# Mutations in a minibinder against a Burkholderiaceae ABM domain protein

The target was an ABM domain-containing protein from Burkholderiaceae, and the sequence used may be one domain of it.

Target sequence: MAEVFAIAISVAKPGFEEKLADALDALLAPTHKEKGILEYEMYRDMRESRCFVFIERWENEETFNAHCNAPHINVYLERTKGWVESNKIHVLRKGK

Starting design, an 87-residue minibinder: MTAEEVLDFVEQTQLNINNVRNKKMTAADAEGAYPVLKFYYKEVVREVAGQDDPKAKALVKLMKKKLKELKKAIKEGEKREAREANQ

Predicted complex (target, then binder):
Amino acid sequence: MAEVFAIAISVAKPGFEEKLADALDALLAPTHKEKGILEYEMYRDMRESRCFVFIERWENEETFNAHCNAPHINVYLERTKGWVESNKIHVLRKGK
Amino acid sequence: MTAEEVLDFVEQTQLNINNVRNKKMTAADAEGAYPVLKFYYKEVVREVAGQDDPKAKALVKLMKKKLKELKKAIKEGEKREAREANQ
Repeated sequence: MAEVFAIAISVAKPGFEEKLADALDALLAPTHKEKGILEYEMYRDMRESRCFVFIERWENEETFNAHCNAPHINVYLERTKGWVESNKIHVLRKGK
Repeated sequence: MTAEEVLDFVEQTQLNINNVRNKKMTAADAEGAYPVLKFYYKEVVREVAGQDDPKAKALVKLMKKKLKELKKAIKEGEKREAREANQ
């Protein structure tokens, strides 16, 4: 099965940038322990401090979908629901 | 800290406890959630550290009790899963 690449973009509401940054950082350790994880790196937009980007690579779609439903992701989503202005995820494959 | 934030924490932690015990979640999955929940607990502890407020202290104690219960449920789940894997 082919590897899955994902770009997840989260934008904090004004005033919640650092709270969201801390909450997103807390996802790194448990995510790196997940089955199928290949790359999971967080970046912060240099021109828009409210914008955070995850660059992800997973062994296959099954492991990516499991991650999206993982308990630590669900805890994060519930905790941060009032801090986030927008979320967007691009699920990608390599190629044309 | 708001009462809503504490309620959300308790509900999320209890959900993980129940899901491990009911086999809707593996112990390994719940172990992934534990550090995120502990991080949120530590934020609340830090927030109330300078307060002399009995209600805030009681809420922190409840949050800590729930985390301990989750850790116990995870350990129970690990043991159950090991037994079932050997059958």

The site lay on helices in two stretches of the target. One, from K19 to K33, combined charged residues such as D22 with the small nonpolar A23 and A26. The other, from P71 to W83, presented P71, V75 and W83 alongside the charged E78 and R79. The binder faced them with helix 1, helix 2 and the loop between.

All structures and effects on binding described here were computed, with variants judged by an interface score and not by experiment.

## Trial 1: Y40F

Y40F made predicted binding stronger than in the starting design. On binder helix 2, Y40 had rested against target V75 and R79, whereas F40 lay against R79, T80 and W83. Removing the hydroxyl probably let the ring fit better in a largely nonpolar setting. Elsewhere, binder Q12 gained contact with target V75, and binder E5 lost its salt bridge to target R79. The mutation was carried forward.

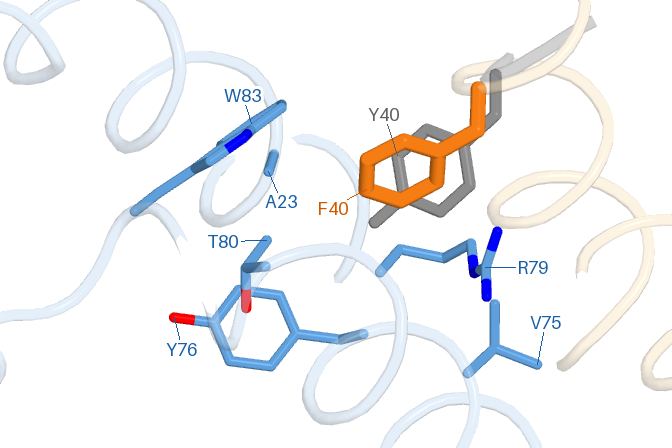
Y40F, with the old side chain in gray, the new one in orange, and target A23, V75, Y76, R79, T80 and W83 in blue. Throughout, dashed lines are the polar contacts of just the one model drawn; the description keeps to bonds found in a majority of the models.

## Trial 2: F9Q and D29V

Together, F9Q and D29V gave much lower predicted affinity than the best design so far. F9, on binder helix 1, had only grazed target R79, while D29, on helix 2, had lain against target P71. The variant could not be placed reliably on the target, so no new contacts were available to explain the drop. Either mutation could have been responsible, and neither was kept.

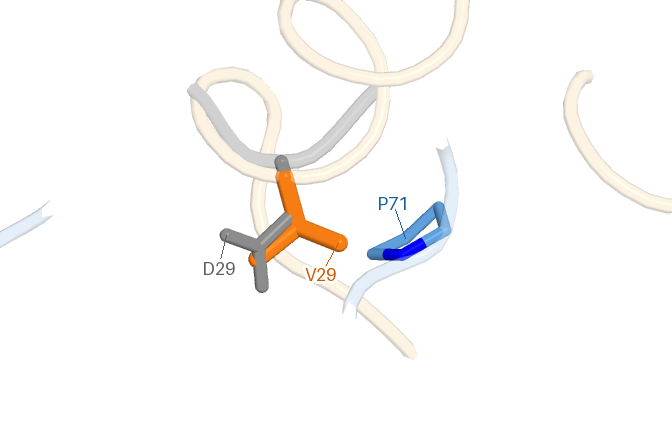
D29V beside target P71, with the variant laid onto the earlier design's pose.

## Trial 3: M25I and D29Q

The combination of M25I and D29Q was computed to be favorable. Binder position 25, in the loop, and position 29 both touched target P71 before and after, and binder E5 gained a backbone hydrogen bond with target R79. Isoleucine is less flexible than methionine, and glutamine lacks the charge of aspartate. Either feature might suit a nonpolar proline ring, but their effects could not be separated. Both mutations joined Y40F in the best design so far.

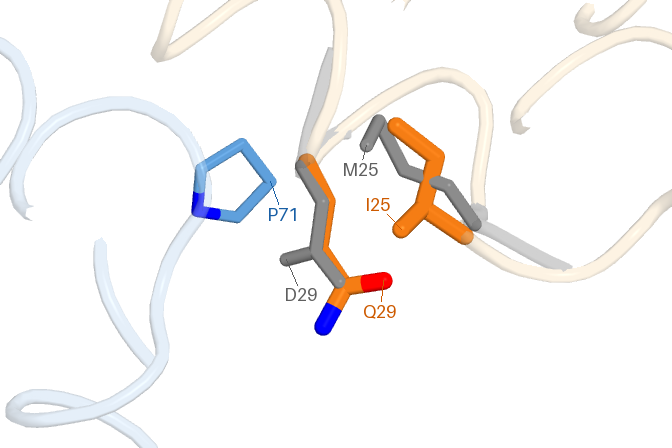
M25I and D29Q with target P71.

## Trial 4: N16T and F39P

N16T with F39P had a strongly negative predicted effect. N16, on binder helix 1, had made only glancing contact with target P71 and V75, while F39, on helix 2, had covered target D22, A23 and A26. No dependable model of the complex emerged. Proline removes the aromatic ring and tends to disrupt a helix, making F39P the likelier cause, although it was not tested alone. The pair was discarded.

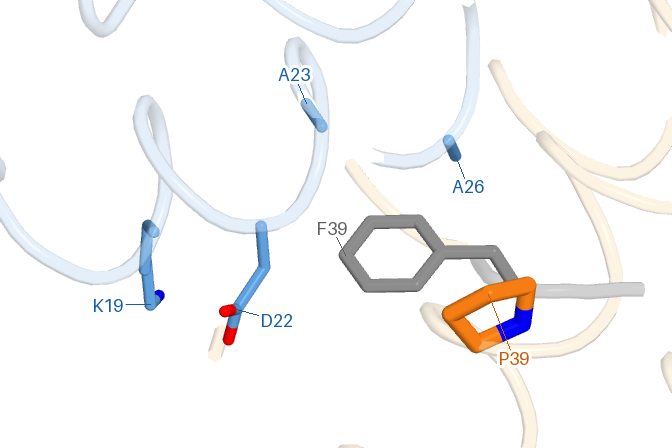
F39P with target K19, D22, A23 and A26.

## Trial 5: F40M

Predicted binding was much weaker with F40M. Binder F40 had been seated against target R79, T80 and W83, and with methionine there, the binder's placement became uncertain. Methionine is also hydrophobic, so the position seemed to need more than that, perhaps the flat, rigid face that phenylalanine and tyrosine share. F40 stayed.

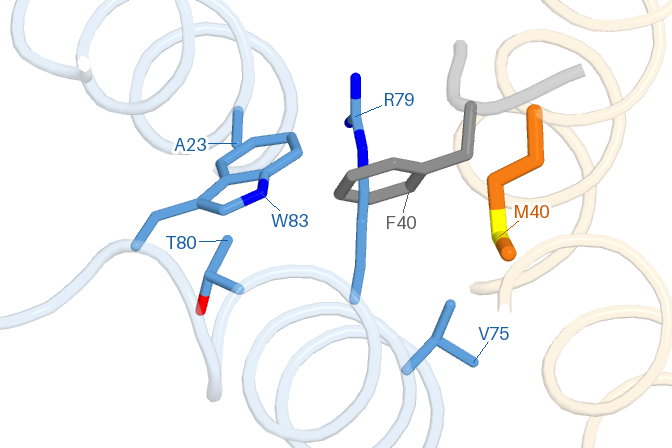
F40M among target A23, V75, R79, T80 and W83.

## Trial 6: N16M and A33Y

The variant with N16M and A33Y was far inferior by the score. Binder M16 leaned on target P71, which N16 had only brushed. On binder helix 2, A33 had sat against that same proline, but Y33 reached target P30, E34 and H72 instead.

The binder shifted on the target. Its Q12 lost a hydrogen bond to the backbone of target N74 and contact with E78, and its E5 lost the backbone hydrogen bond with target R79. Target E78 now touched binder E5 and D8 and lay near the like charge of binder E4. The bulky tyrosine may have forced this shift, though the paired change left that open. Neither mutation was retained.

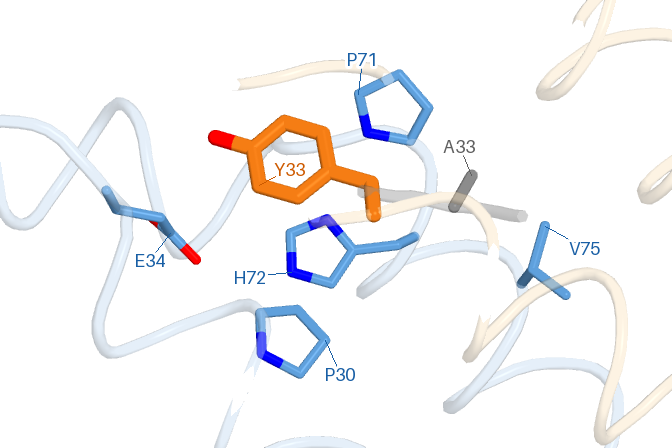
A33Y with target P30, E34, P71, H72 and V75.

## Trial 7: E47D

E47D left predicted affinity about the same. E47, on binder helix 2, had formed a salt bridge with target K19, while the shorter aspartate made no consistent contact with the target. That bridge apparently contributed little, as is common for charge pairs exposed to water. The best design so far kept E47.

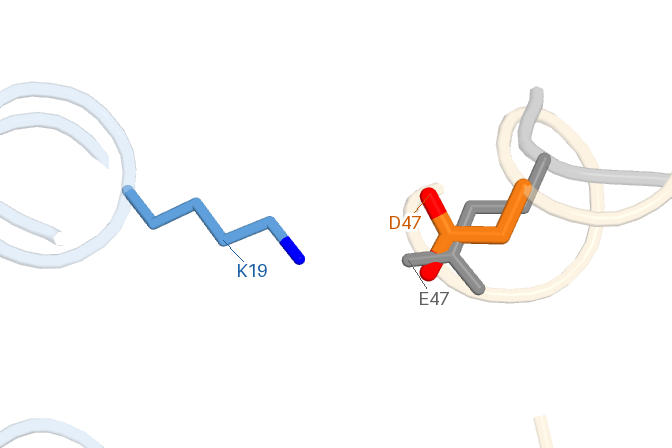
E47D and target K19.

## Trial 8: Q29R

Q29R was computed to be highly unfavorable. Binder Q29 had rested on target P71. Arginine kept that contact, added target A70, and hydrogen bonded to the backbone of target A66 and N69, while binder V36 lost contact with target Y76. These contacts did not readily explain so large a drop. The cost of confining a long, charged side chain may have outweighed the new bonds. Q29 was retained.

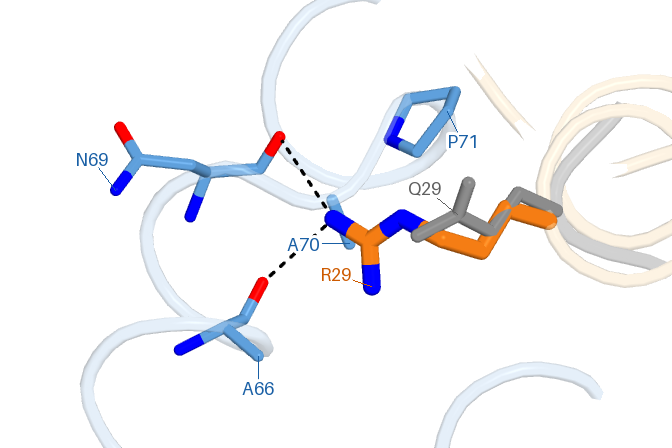
Q29R with target A66, N69, A70 and P71.

## Trial 9: A33Y

On its own, A33Y made predicted binding much weaker. The methyl group of binder A33 had fitted against target P71, and the tyrosine variant had no well-defined position on the target. A33Y was thus enough to cause a large loss without N16M, probably because the binder helix passed too close to the target to admit a ring. The mutation was dropped.

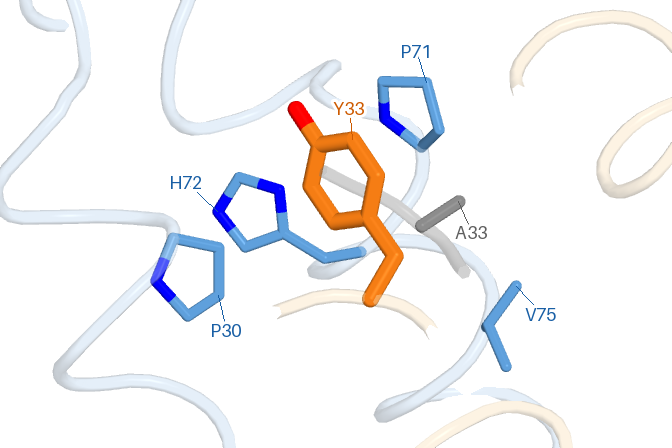
A33Y with target P30, P71, H72 and V75.

## Trial 10: P35E

The predicted effect of P35E was positive. P35, on binder helix 2, had scarcely reached target P30, whereas E35 formed a salt bridge with target K33. The gain came even though binder Q12 lost contact with target V75, and binder V36 with target L27 and Y76. The new charge pair may have helped, as may replacing a proline with a residue better suited to a helix. P35E became part of the best design so far.

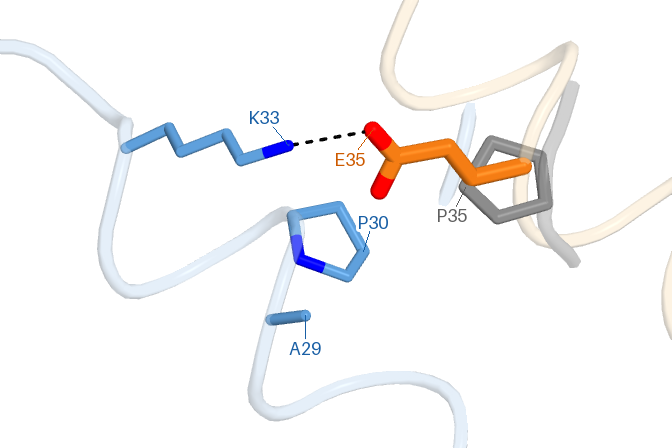
P35E with target A29, P30 and K33.

## Trial 11: N16K

N16K lowered predicted affinity. Binder N16 had lain at the very edge of target P71 and V75, and lysine made fuller contact with P71. It found no acidic partner on the target, so bringing a charge toward this nonpolar patch may have cost more than the contact returned. N16 remained.

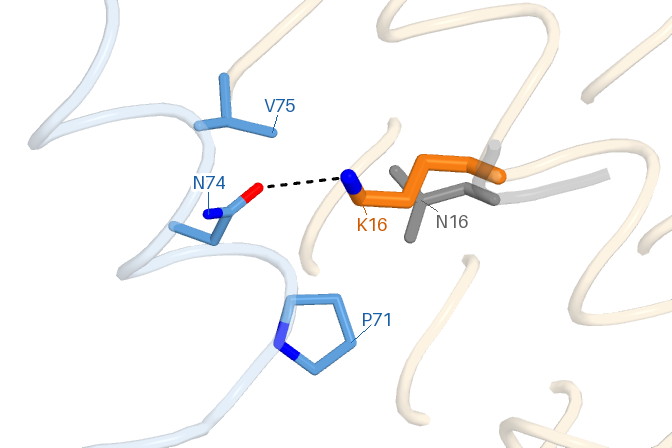
N16K with target P71, N74 and V75.

## Trial 12: Q29K

By the score, Q29K was inferior to the best design so far. Both side chains at binder position 29 lay against target P71, so the contacts alone gave no explanation. Taken with Q29R, the result suggested that a long, positively charged residue suited this spot less well than neutral glutamine, which was kept.

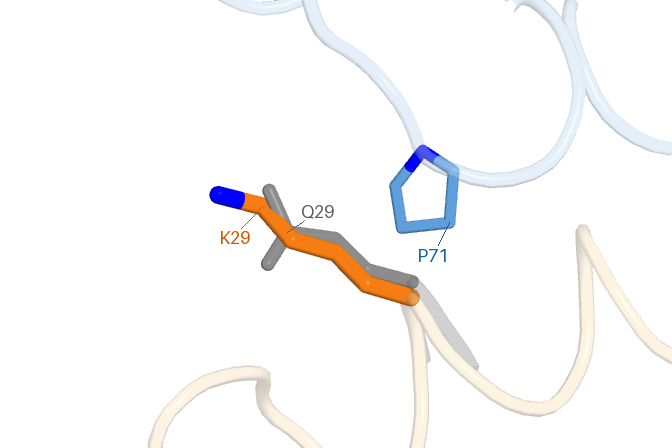
Q29K beside target P71.

## Trial 13: V36Y

Predicted binding weakened with V36Y. V36, on binder helix 2, had touched target H72 and V75. Tyrosine kept both, extended to target A23, A26, L27 and Y76, and hydrogen bonded to the backbone of A23. Binder E43 also gained a salt bridge with target R79, but binder F40 lost contact with target A23. The larger ring may have crowded the space it shared with F40, offsetting its wider reach. Valine stayed in place.

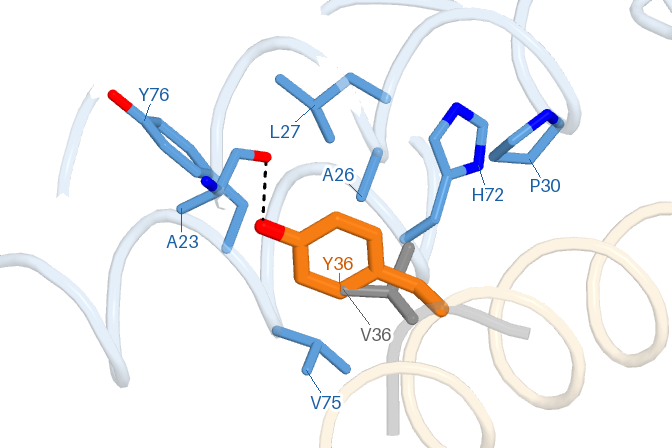
V36Y among target A23, A26, L27, P30, H72, V75 and Y76.

## Trial 14: F9L

With F9L, predicted affinity was much higher. In the best design so far, binder F9 had lain against target R79. Leucine kept that contact, and binder E5, one helical turn away, gained a salt bridge with the same arginine. A smaller but still nonpolar side chain plausibly supported the arginine's hydrocarbon stem while leaving its charged tip room to meet E5. The mutation was carried forward.

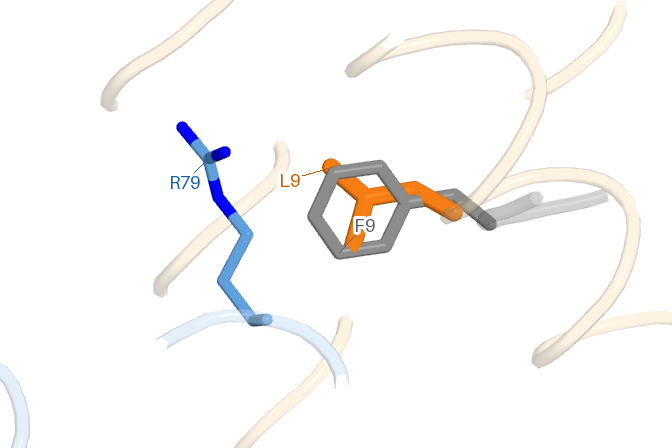
F9L beside target R79.

## Trial 15: A33N

A33N was computed to be strongly unfavorable. Binder A33 had sat against target P71, but the asparagine variant yielded no reliable bound arrangement. Asparagine is much smaller than the tyrosine tried earlier, which suggested that even a modest increase in size, at least with a polar group, was too much here. Alanine was kept.

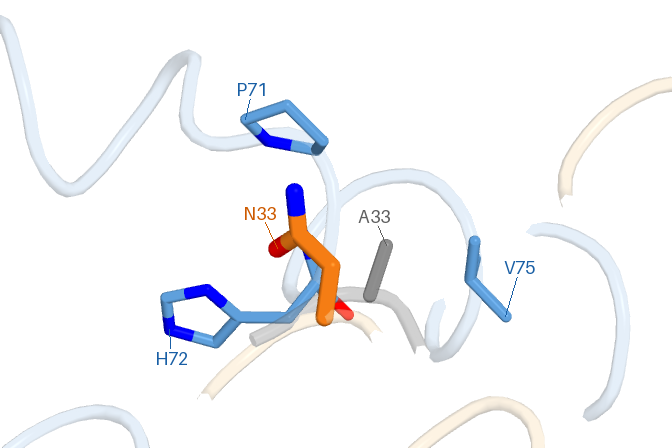
A33N with target P71, H72 and V75.

## Trial 16: E43K

E43K had a negative predicted effect. E43, on binder helix 2, had been close to the like charge of target D22, and lysine turned that into a salt bridge. However, binder E47 lost its bridge to target K19. Losing that bridge had made little difference with E47D, so the contacts did not fully account for the result. The mutation was not kept.

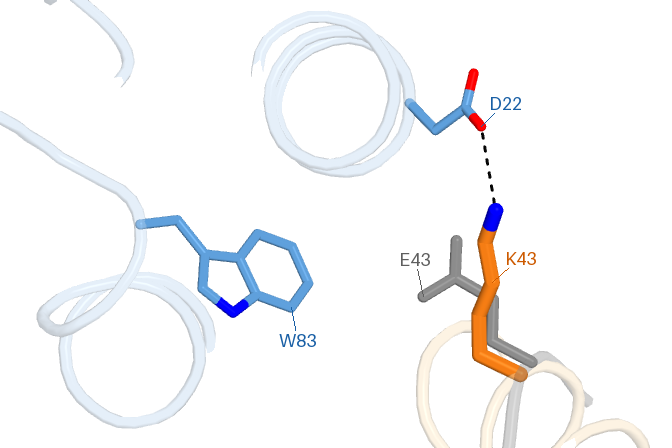
E43K with target D22 and W83.

## The resulting design: F9L, M25I, D29Q, P35E and Y40F

The best design overall carried F9L, M25I, D29Q, P35E and Y40F. Its predicted binding was much stronger than that of the starting design, and its interface was modelled with confidence.

Final sequence: MTAEEVLDLVEQTQLNINNVRNKKITAAQAEGAYEVLKFFYKEVVREVAGQDDPKAKALVKLMKKKLKELKKAIKEGEKREAREANQ

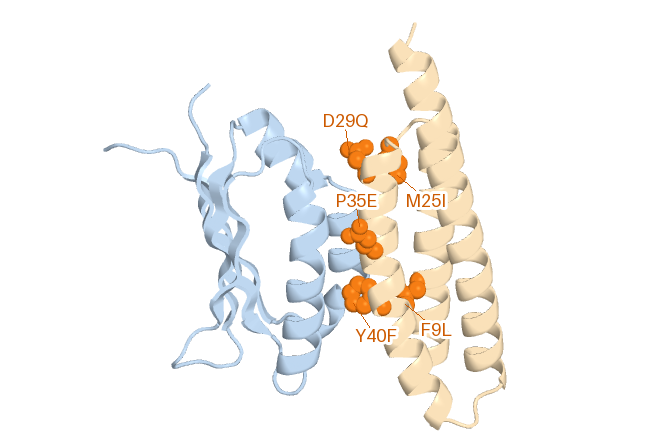
The whole final complex, with the target in pale blue, the binder in pale orange, and the side chains that differ from the start as orange spheres.

## What this target wants from a binder

The predictions favored a nonpolar face on binder helix 2. In the final model, binder F40 lay against target A23, V75, R79 and W83, and phenylalanine was preferred there over both tyrosine and methionine. Binder F39 covered target D22, A23 and A26, while binder V36 and L37 met target V75, with valine favored over tyrosine at position 36.

Around target P71, the predictions favored uncharged side chains: a small alanine at binder position 33, and I25 and Q29, which were introduced only as a pair. On binder helix 1, they favored leucine at position 9 against target R79, with binder E5 pairing with that arginine and binder Q12 resting on target E78. Glutamate was preferred over proline at binder position 35, opposite target K33, whereas the bridge from binder E47 to target K19 appeared dispensable.

The predictions argued against larger residues at binder positions 33 and 36, positive charges at 16, 29 and 43, loss of the ring at 40, and probably proline at 39. Added contacts were a poor guide on their own: Q29R, V36Y and E43K each gained a hydrogen bond or salt bridge, yet each lowered predicted affinity.